# Edits to a minibinder against clostridial GrdX

The target is the GrdX protein from Clostridia.

Target sequence: MPADTLIGKEGRTLNKLYTLITNNELVKERYGAYGKVLNVEYLEDAGCLDVLIKARDAIHGGSRLETHPMAGSIKPNQNPYKTVMISDGKVDPEEFQEFITVMENSIMTCRKFLMEKPLPEWDEKLKKDFRYIDQSLIESAVSRI

Starting binder sequence: MKEKLKKLLEKKPKLPIFKFLYENYNIEDLSEKTIEGLKEITYDMYEDGEIDDEEFEILMSFL

All structures, and all gains, losses and ties in binding, are computed rather than measured.

## Trial 1: T34V+D44W

After T34V+D44W, the binder is predicted to bind far more loosely than the starting design, which remains the running best. Both positions lie in binder helix 3. Thr34 rests against target Trp122 and Leu126 and hydrogen-bonds to the backbone and side chain of Asp123. Binder Asp44 forms salt bridges with target Lys75 and Lys117 and a hydrogen bond with Gln78.

Valine lacks threonine's hydroxyl, and tryptophan replaces a negative charge with a bulky ring. Either could disrupt these polar contacts, but the variant cannot be placed reliably on the target, so its contacts are unknown.

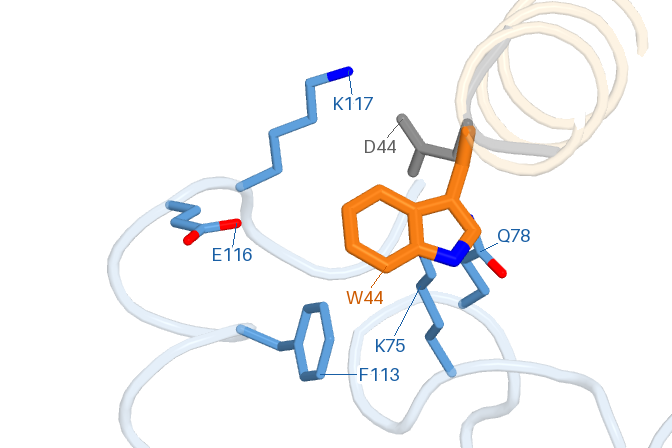
D44W near target Lys75, Gln78 and Lys117, with the variant overlaid on the earlier pose (old side chain gray, new one orange, target residues blue). In every panel, a dashed line is a polar contact in that particular model; some don't hold up in repeat predictions, and the text doesn't count them.

## Trial 2: F20L+T34S

F20L+T34S makes predicted binding stronger, and the variant becomes the running best. In binder helix 2, Leu20 lies against target Asp129, Tyr132 and Ile133, just as phenylalanine does. Binder Ser34 gives up threonine's packing against target Trp122 and Leu126 but preserves the hydrogen bonding to Asp123. Elsewhere, binder Glu40 gains packing against target Lys117. The hydroxyl at position 34 may matter more than the methyl group, although neither edit can be credited alone.

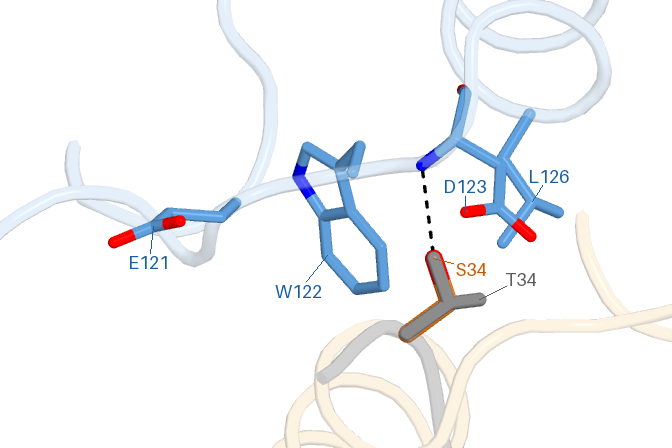
T34S beside target Glu121, Trp122, Asp123 and Leu126.

## Trial 3: L38F+I41V

The expected effect of L38F+I41V is weaker binding, so the pair is not kept. In binder helix 3, Phe38 retains leucine's contact with target Trp122 and also reaches Leu126. Binder Val41, like isoleucine, meets target Gln78 and Trp122. However, packing is lost between binder Glu40 and target Lys117, and between binder Asp44 and target Lys75. Enlarging one hydrophobic side chain while shortening another may change how the helix sits.

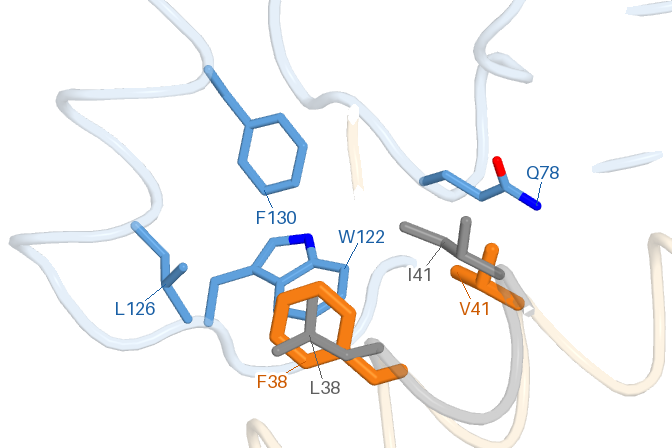
L38F+I41V with target Gln78, Trp122, Leu126 and Phe130.

## Trial 4: L30V+G37R

Given L30V+G37R, the variant is expected to fall far short of the running best in binding the target, and it is discarded. Leu30, in the binder loop before helix 3, sits against target Asp123 and Leu126. Gly37, within that helix, only grazes target Pro120 and Trp122. No dependable bound arrangement emerges for the variant. A long, charged arginine may not fit where glycine lets the helix approach closely, but this trial does not separate the edits.

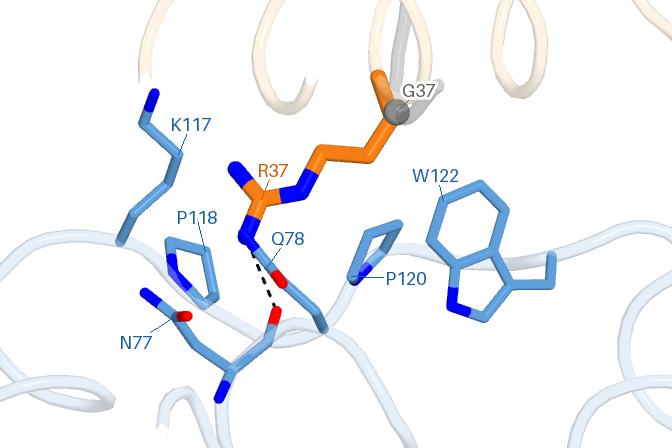
G37R among target Gln78, Lys117, Pro120 and Trp122.

## Trial 5: L20D+L21S

After L20D+L21S, the binder is predicted to bind more loosely, and both helix 2 leucines stay. Binder Asp20 loses leucine's packing against target Asp129, Tyr132 and Ile133 and brings a negative charge close to Asp129. Binder Ser21 has no stable target contact, whereas leucine brushes Asp129. Binder Ile41 gains contact with target Phe130, but the salt bridge from binder Asp48 to target Lys75 disappears. Charge repulsion and reduced hydrophobic coverage are both plausible causes.

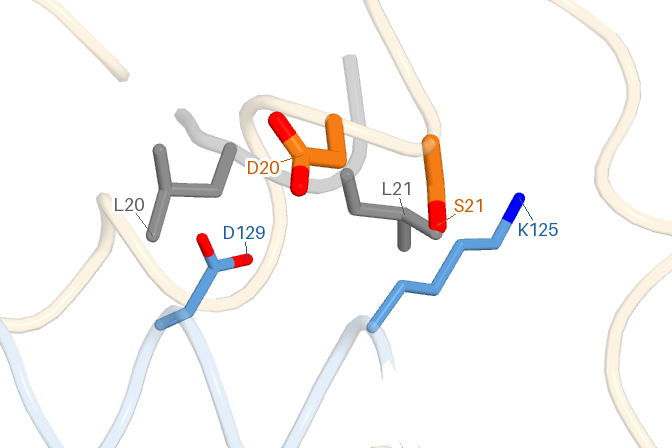
L20D+L21S near target Lys125 and Asp129, with the old binder overlaid on the new pose.

## Trial 6: E40S

E40S makes little difference to computed binding and is not carried forward. Glu40, in binder helix 3, lies along target Lys117 and forms a salt bridge with it, whereas serine offers a hydrogen bond. Binder Asp44 picks up a salt bridge to that lysine while losing its packing against target Lys75. These new polar contacts may compensate for the missing glutamate.

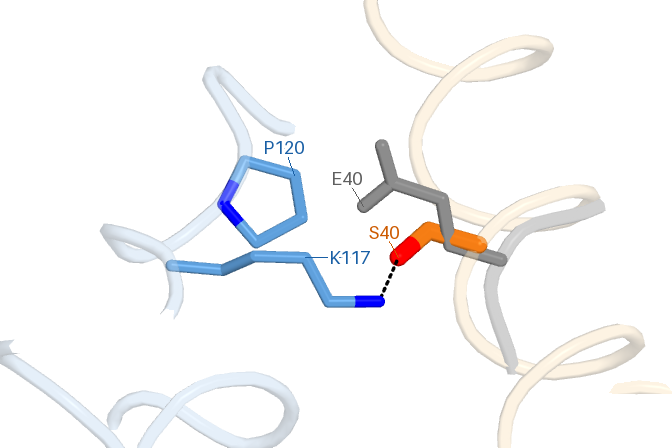
E40S beside target Lys117 and Pro120.

## Trial 7: L30Y

The predicted effect of L30Y is that binding gets weaker, leaving the running best unchanged. In the binder loop, Tyr30 keeps leucine's contacts with target Asp123 and Leu126 and adds Lys125. The contacts alone do not explain the decline. One possibility is that a large aromatic side chain is awkward to accommodate here, despite touching more of the target.

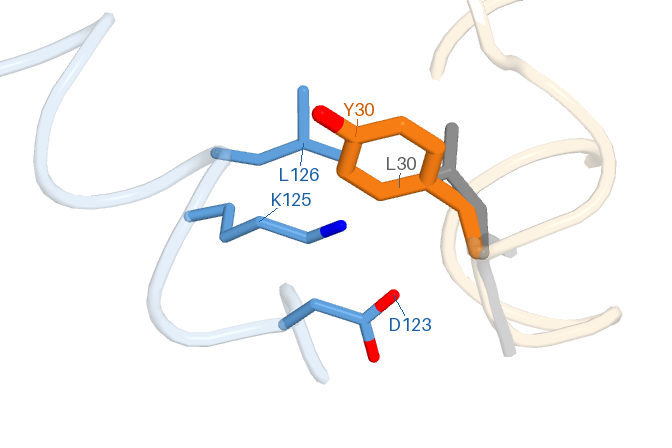
L30Y with target Asp123, Lys125 and Leu126.

## Trial 8: P16I

Given P16I, the variant is expected to surpass the running best in binding, and the edit joins F20L+T34S. Position 16, in binder helix 2, contacts target Ile133 as either proline or isoleucine. The nearby binder loop residue Lys14 gains packing against target Ser73. Isoleucine may present a better hydrophobic surface to Ile133, and removing proline's backbone constraint may let the loop settle differently.

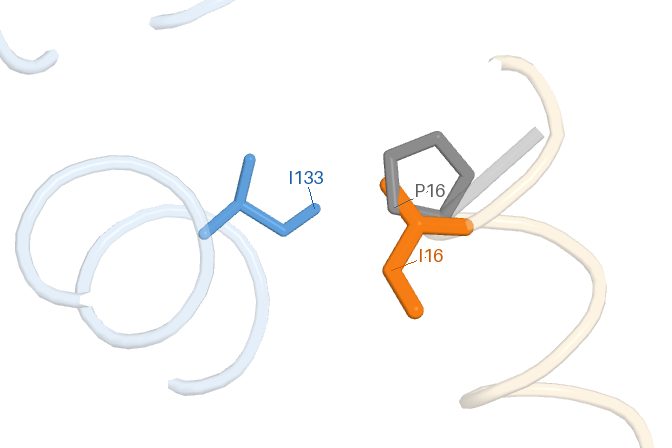
P16I next to target Ile133.

## Trial 9: K14A+L20I

After K14A+L20I, modelled binding is looser, and neither edit is retained. Binder Ala14 only skims target Ser73, against which lysine packs. Binder Ile20 still meets target Asp129 and Ile133 but loses leucine's contact with Tyr132, while binder Leu21 gains contact with target Leu126. The shorter reach at position 14, the different branching at position 20, or both could account for the decline.

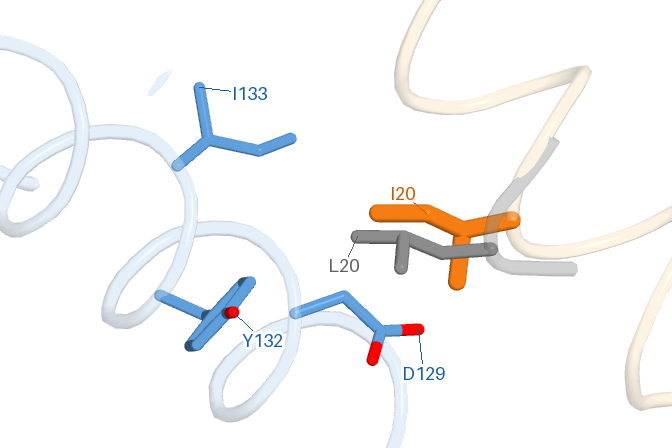
L20I with target Asp129, Tyr132 and Ile133.

## Trial 10: E40D

E40D leaves predicted binding about the same, so the running best keeps Glu40. Binder Asp40 preserves the salt bridge with target Lys117, but the shorter side chain no longer packs along it. Together with the serine result, this suggests that glutamate's packing is dispensable when a polar contact with the lysine remains.

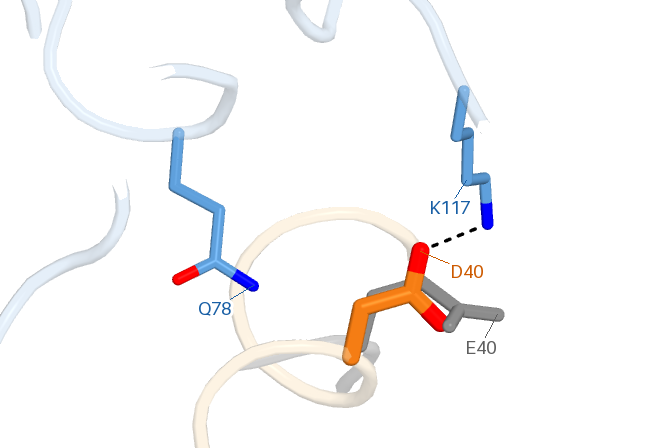
E40D near target Gln78 and Lys117.

## Trial 11: L30P+E40Q

The expected effect of L30P+E40Q is much weaker binding, and the pair is dropped. In the running best, binder Leu30 now rests against target Lys125 and Leu126, of which proline keeps only Leu126. Binder Gln40 loses the salt bridge and packing with target Lys117 and makes only glancing contact with Pro120.

Binder Tyr25 also loses its packing against target Lys125 and its hydrogen bonds to that residue's backbone and to Asp129. New contacts link binder Ile17, Glu28 and Ser31 to target Leu126, Lys125 and Asp123, respectively. This pattern suggests that proline reshapes the loop, though the lost Lys117 interaction may also contribute.

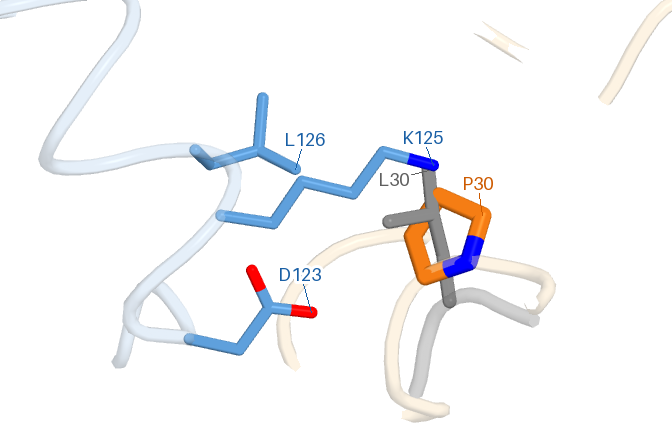
L30P beside target Asp123, Lys125 and Leu126.

## Trial 12: I17L+L20F

Given I17L+L20F, predicted binding falls far below that of the running best, which stands. In binder helix 2, Leu17 touches target Phe130 and Ile133, as isoleucine does, and Phe20 keeps leucine's contacts with target Asp129, Tyr132 and Ile133. Binder Lys14 loses its packing against target Ser73, but that hardly explains so large a drop. Side-chain shape may matter on this largely hydrophobic surface. A preference for Leu20 would agree with trial 2, although neither trial isolates it.

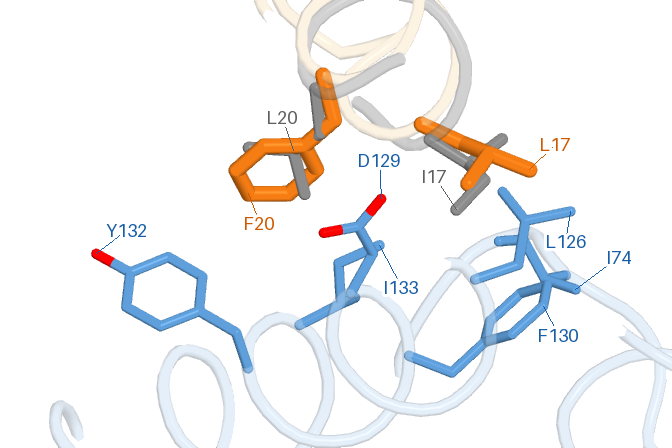
I17L+L20F facing target Asp129, Phe130, Tyr132 and Ile133.

## Trial 13: K33Y+E40H

After K33Y+E40H, the binder is expected to bind much more loosely, and the variant is set aside. Lys33, in binder helix 3, packs against target Glu121 and forms a salt bridge with it, whereas tyrosine scarcely reaches it. Binder His40 stays against target Lys117 but lacks glutamate's salt bridge. Lost charge pairing is a plausible cause. The tolerance of Ser40 points toward position 33, but histidine may carry a cost of its own.

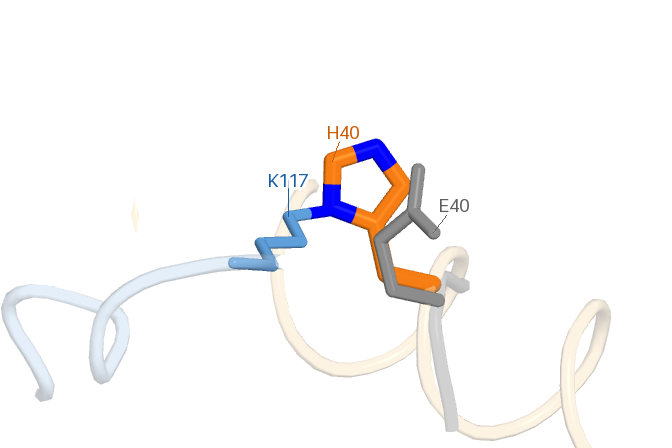
E40H next to target Lys117.

## Trial 14: K14R+I16E

K14R+I16E makes computed binding weaker and is not adopted. Binder Arg14 trades lysine's packing against target Ser73 for marginal contact with Ile74, Lys75 and Gln78. Binder Glu16 still lies against target Ile133, and binder Ile17 gains contact with target Asp129. A carboxylate probably suits the nonpolar Ile133 less well than isoleucine does, but its effect cannot be separated from that of the arginine.

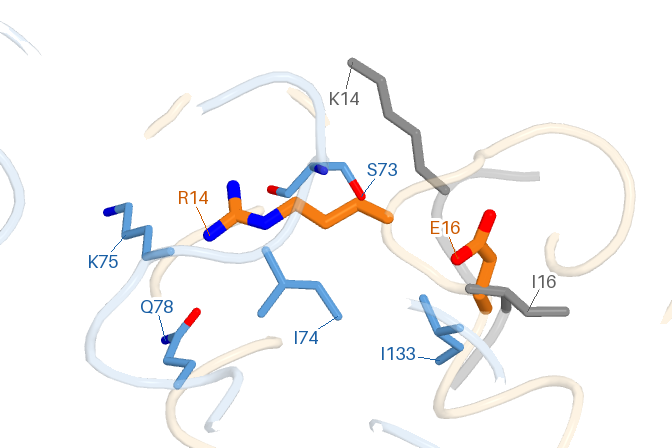
K14R+I16E with target Ser73, Ile74, Lys75, Gln78 and Ile133.

## Trial 15: I16M

The predicted effect of I16M is that binding gets neither appreciably stronger nor weaker, so Ile16 stays. Binder Met16 covers target Ile133 as isoleucine does, suggesting that either hydrophobic side chain serves. Binder Lys14 loses its packing against target Ser73 at no evident cost, which argues against that contact being the main source of the gain from P16I.

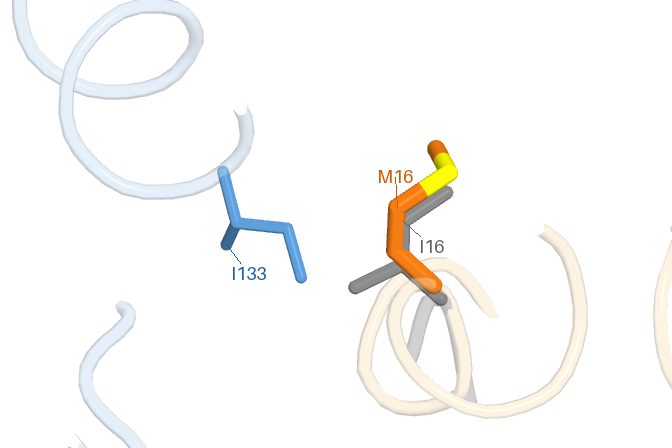
I16M beside target Ile133.

## Trial 16: E10D+L30V

Given E10D+L30V, the variant is expected to bind more tightly than the running best and replaces it. Position 10, in binder helix 1, has no persistent target contact as either acid. Binder Val30 touches target Asp123, Lys125 and Leu126 only lightly, whereas leucine packs against Lys125 and Leu126. Meanwhile, binder Ile17 gains packing against target Leu126, binder Ser34 meets target Trp122, and the backbone of binder Asp29 hydrogen-bonds to target Lys125.

The smaller valine may let its neighbours settle closer, although a contribution from E10D cannot be excluded. Its tolerance here also suggests that G37R is the main liability in trial 4, with the caveat that the surrounding sequence differs.

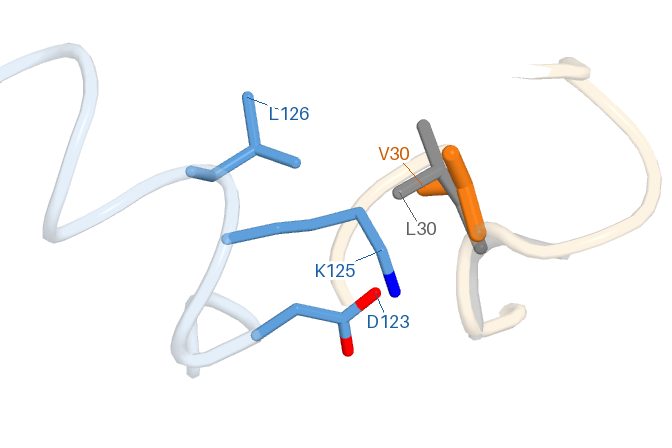
L30V with target Asp123, Lys125 and Leu126.

## The combined edits: E10D+P16I+F20L+L30V+T34S

The best design overall comes from trial 16. It is predicted to bind far more strongly than the starting design, and its interface is modelled with confidence.

Final binder sequence: MKEKLKKLLDKKPKLIIFKLLYENYNIEDVSEKSIEGLKEITYDMYEDGEIDDEEFEILMSFL

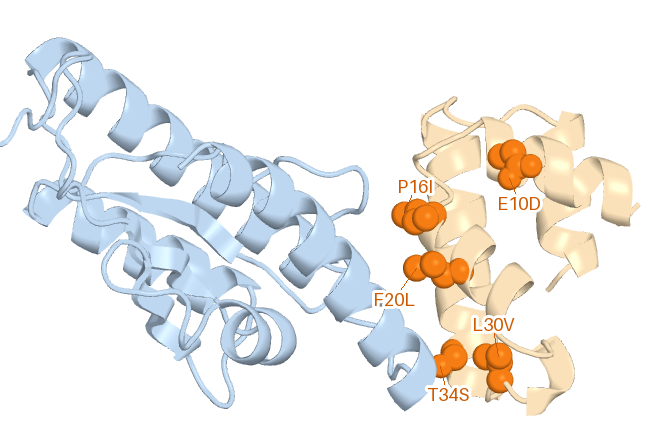
The final complex, with the target pale blue, the binder pale orange and the side chains that differ from the start as orange spheres.

## What GrdX wants from a binder

The predictions favor aliphatic side chains on binder helix 2, where Ile16, Ile17 and Leu20 together cover target Leu126, Asp129, Phe130, Tyr132 and Ile133. Binder position 16 does better with isoleucine than proline and accepts methionine about equally well. On helix 3, binder Leu38 and Ile41 extend the hydrophobic contact over target Trp122.

Around this core, the predictions favor matched polar groups. Binder Ser31 and Ser34 hydrogen-bond to target Asp123, binder Lys33 pairs with target Glu121, and binder Asp44 and Asp48 pair with target Lys75. Binder position 40, facing target Lys117, accepts glutamate, aspartate or serine. In the binder loop, a compact Val30 accompanies contacts from Tyr25 and the Asp29 backbone to target Lys125.

The predictions disfavor tyrosine at binder position 30. Less certainly, because the evidence comes from paired edits, they argue against proline there, arginine at 37, acids at 16 or 20, and reshaped side chains at 17, 20, 38 and 41. The same caution applies to removing the hydroxyl at 34 or the charges at 33 and 44.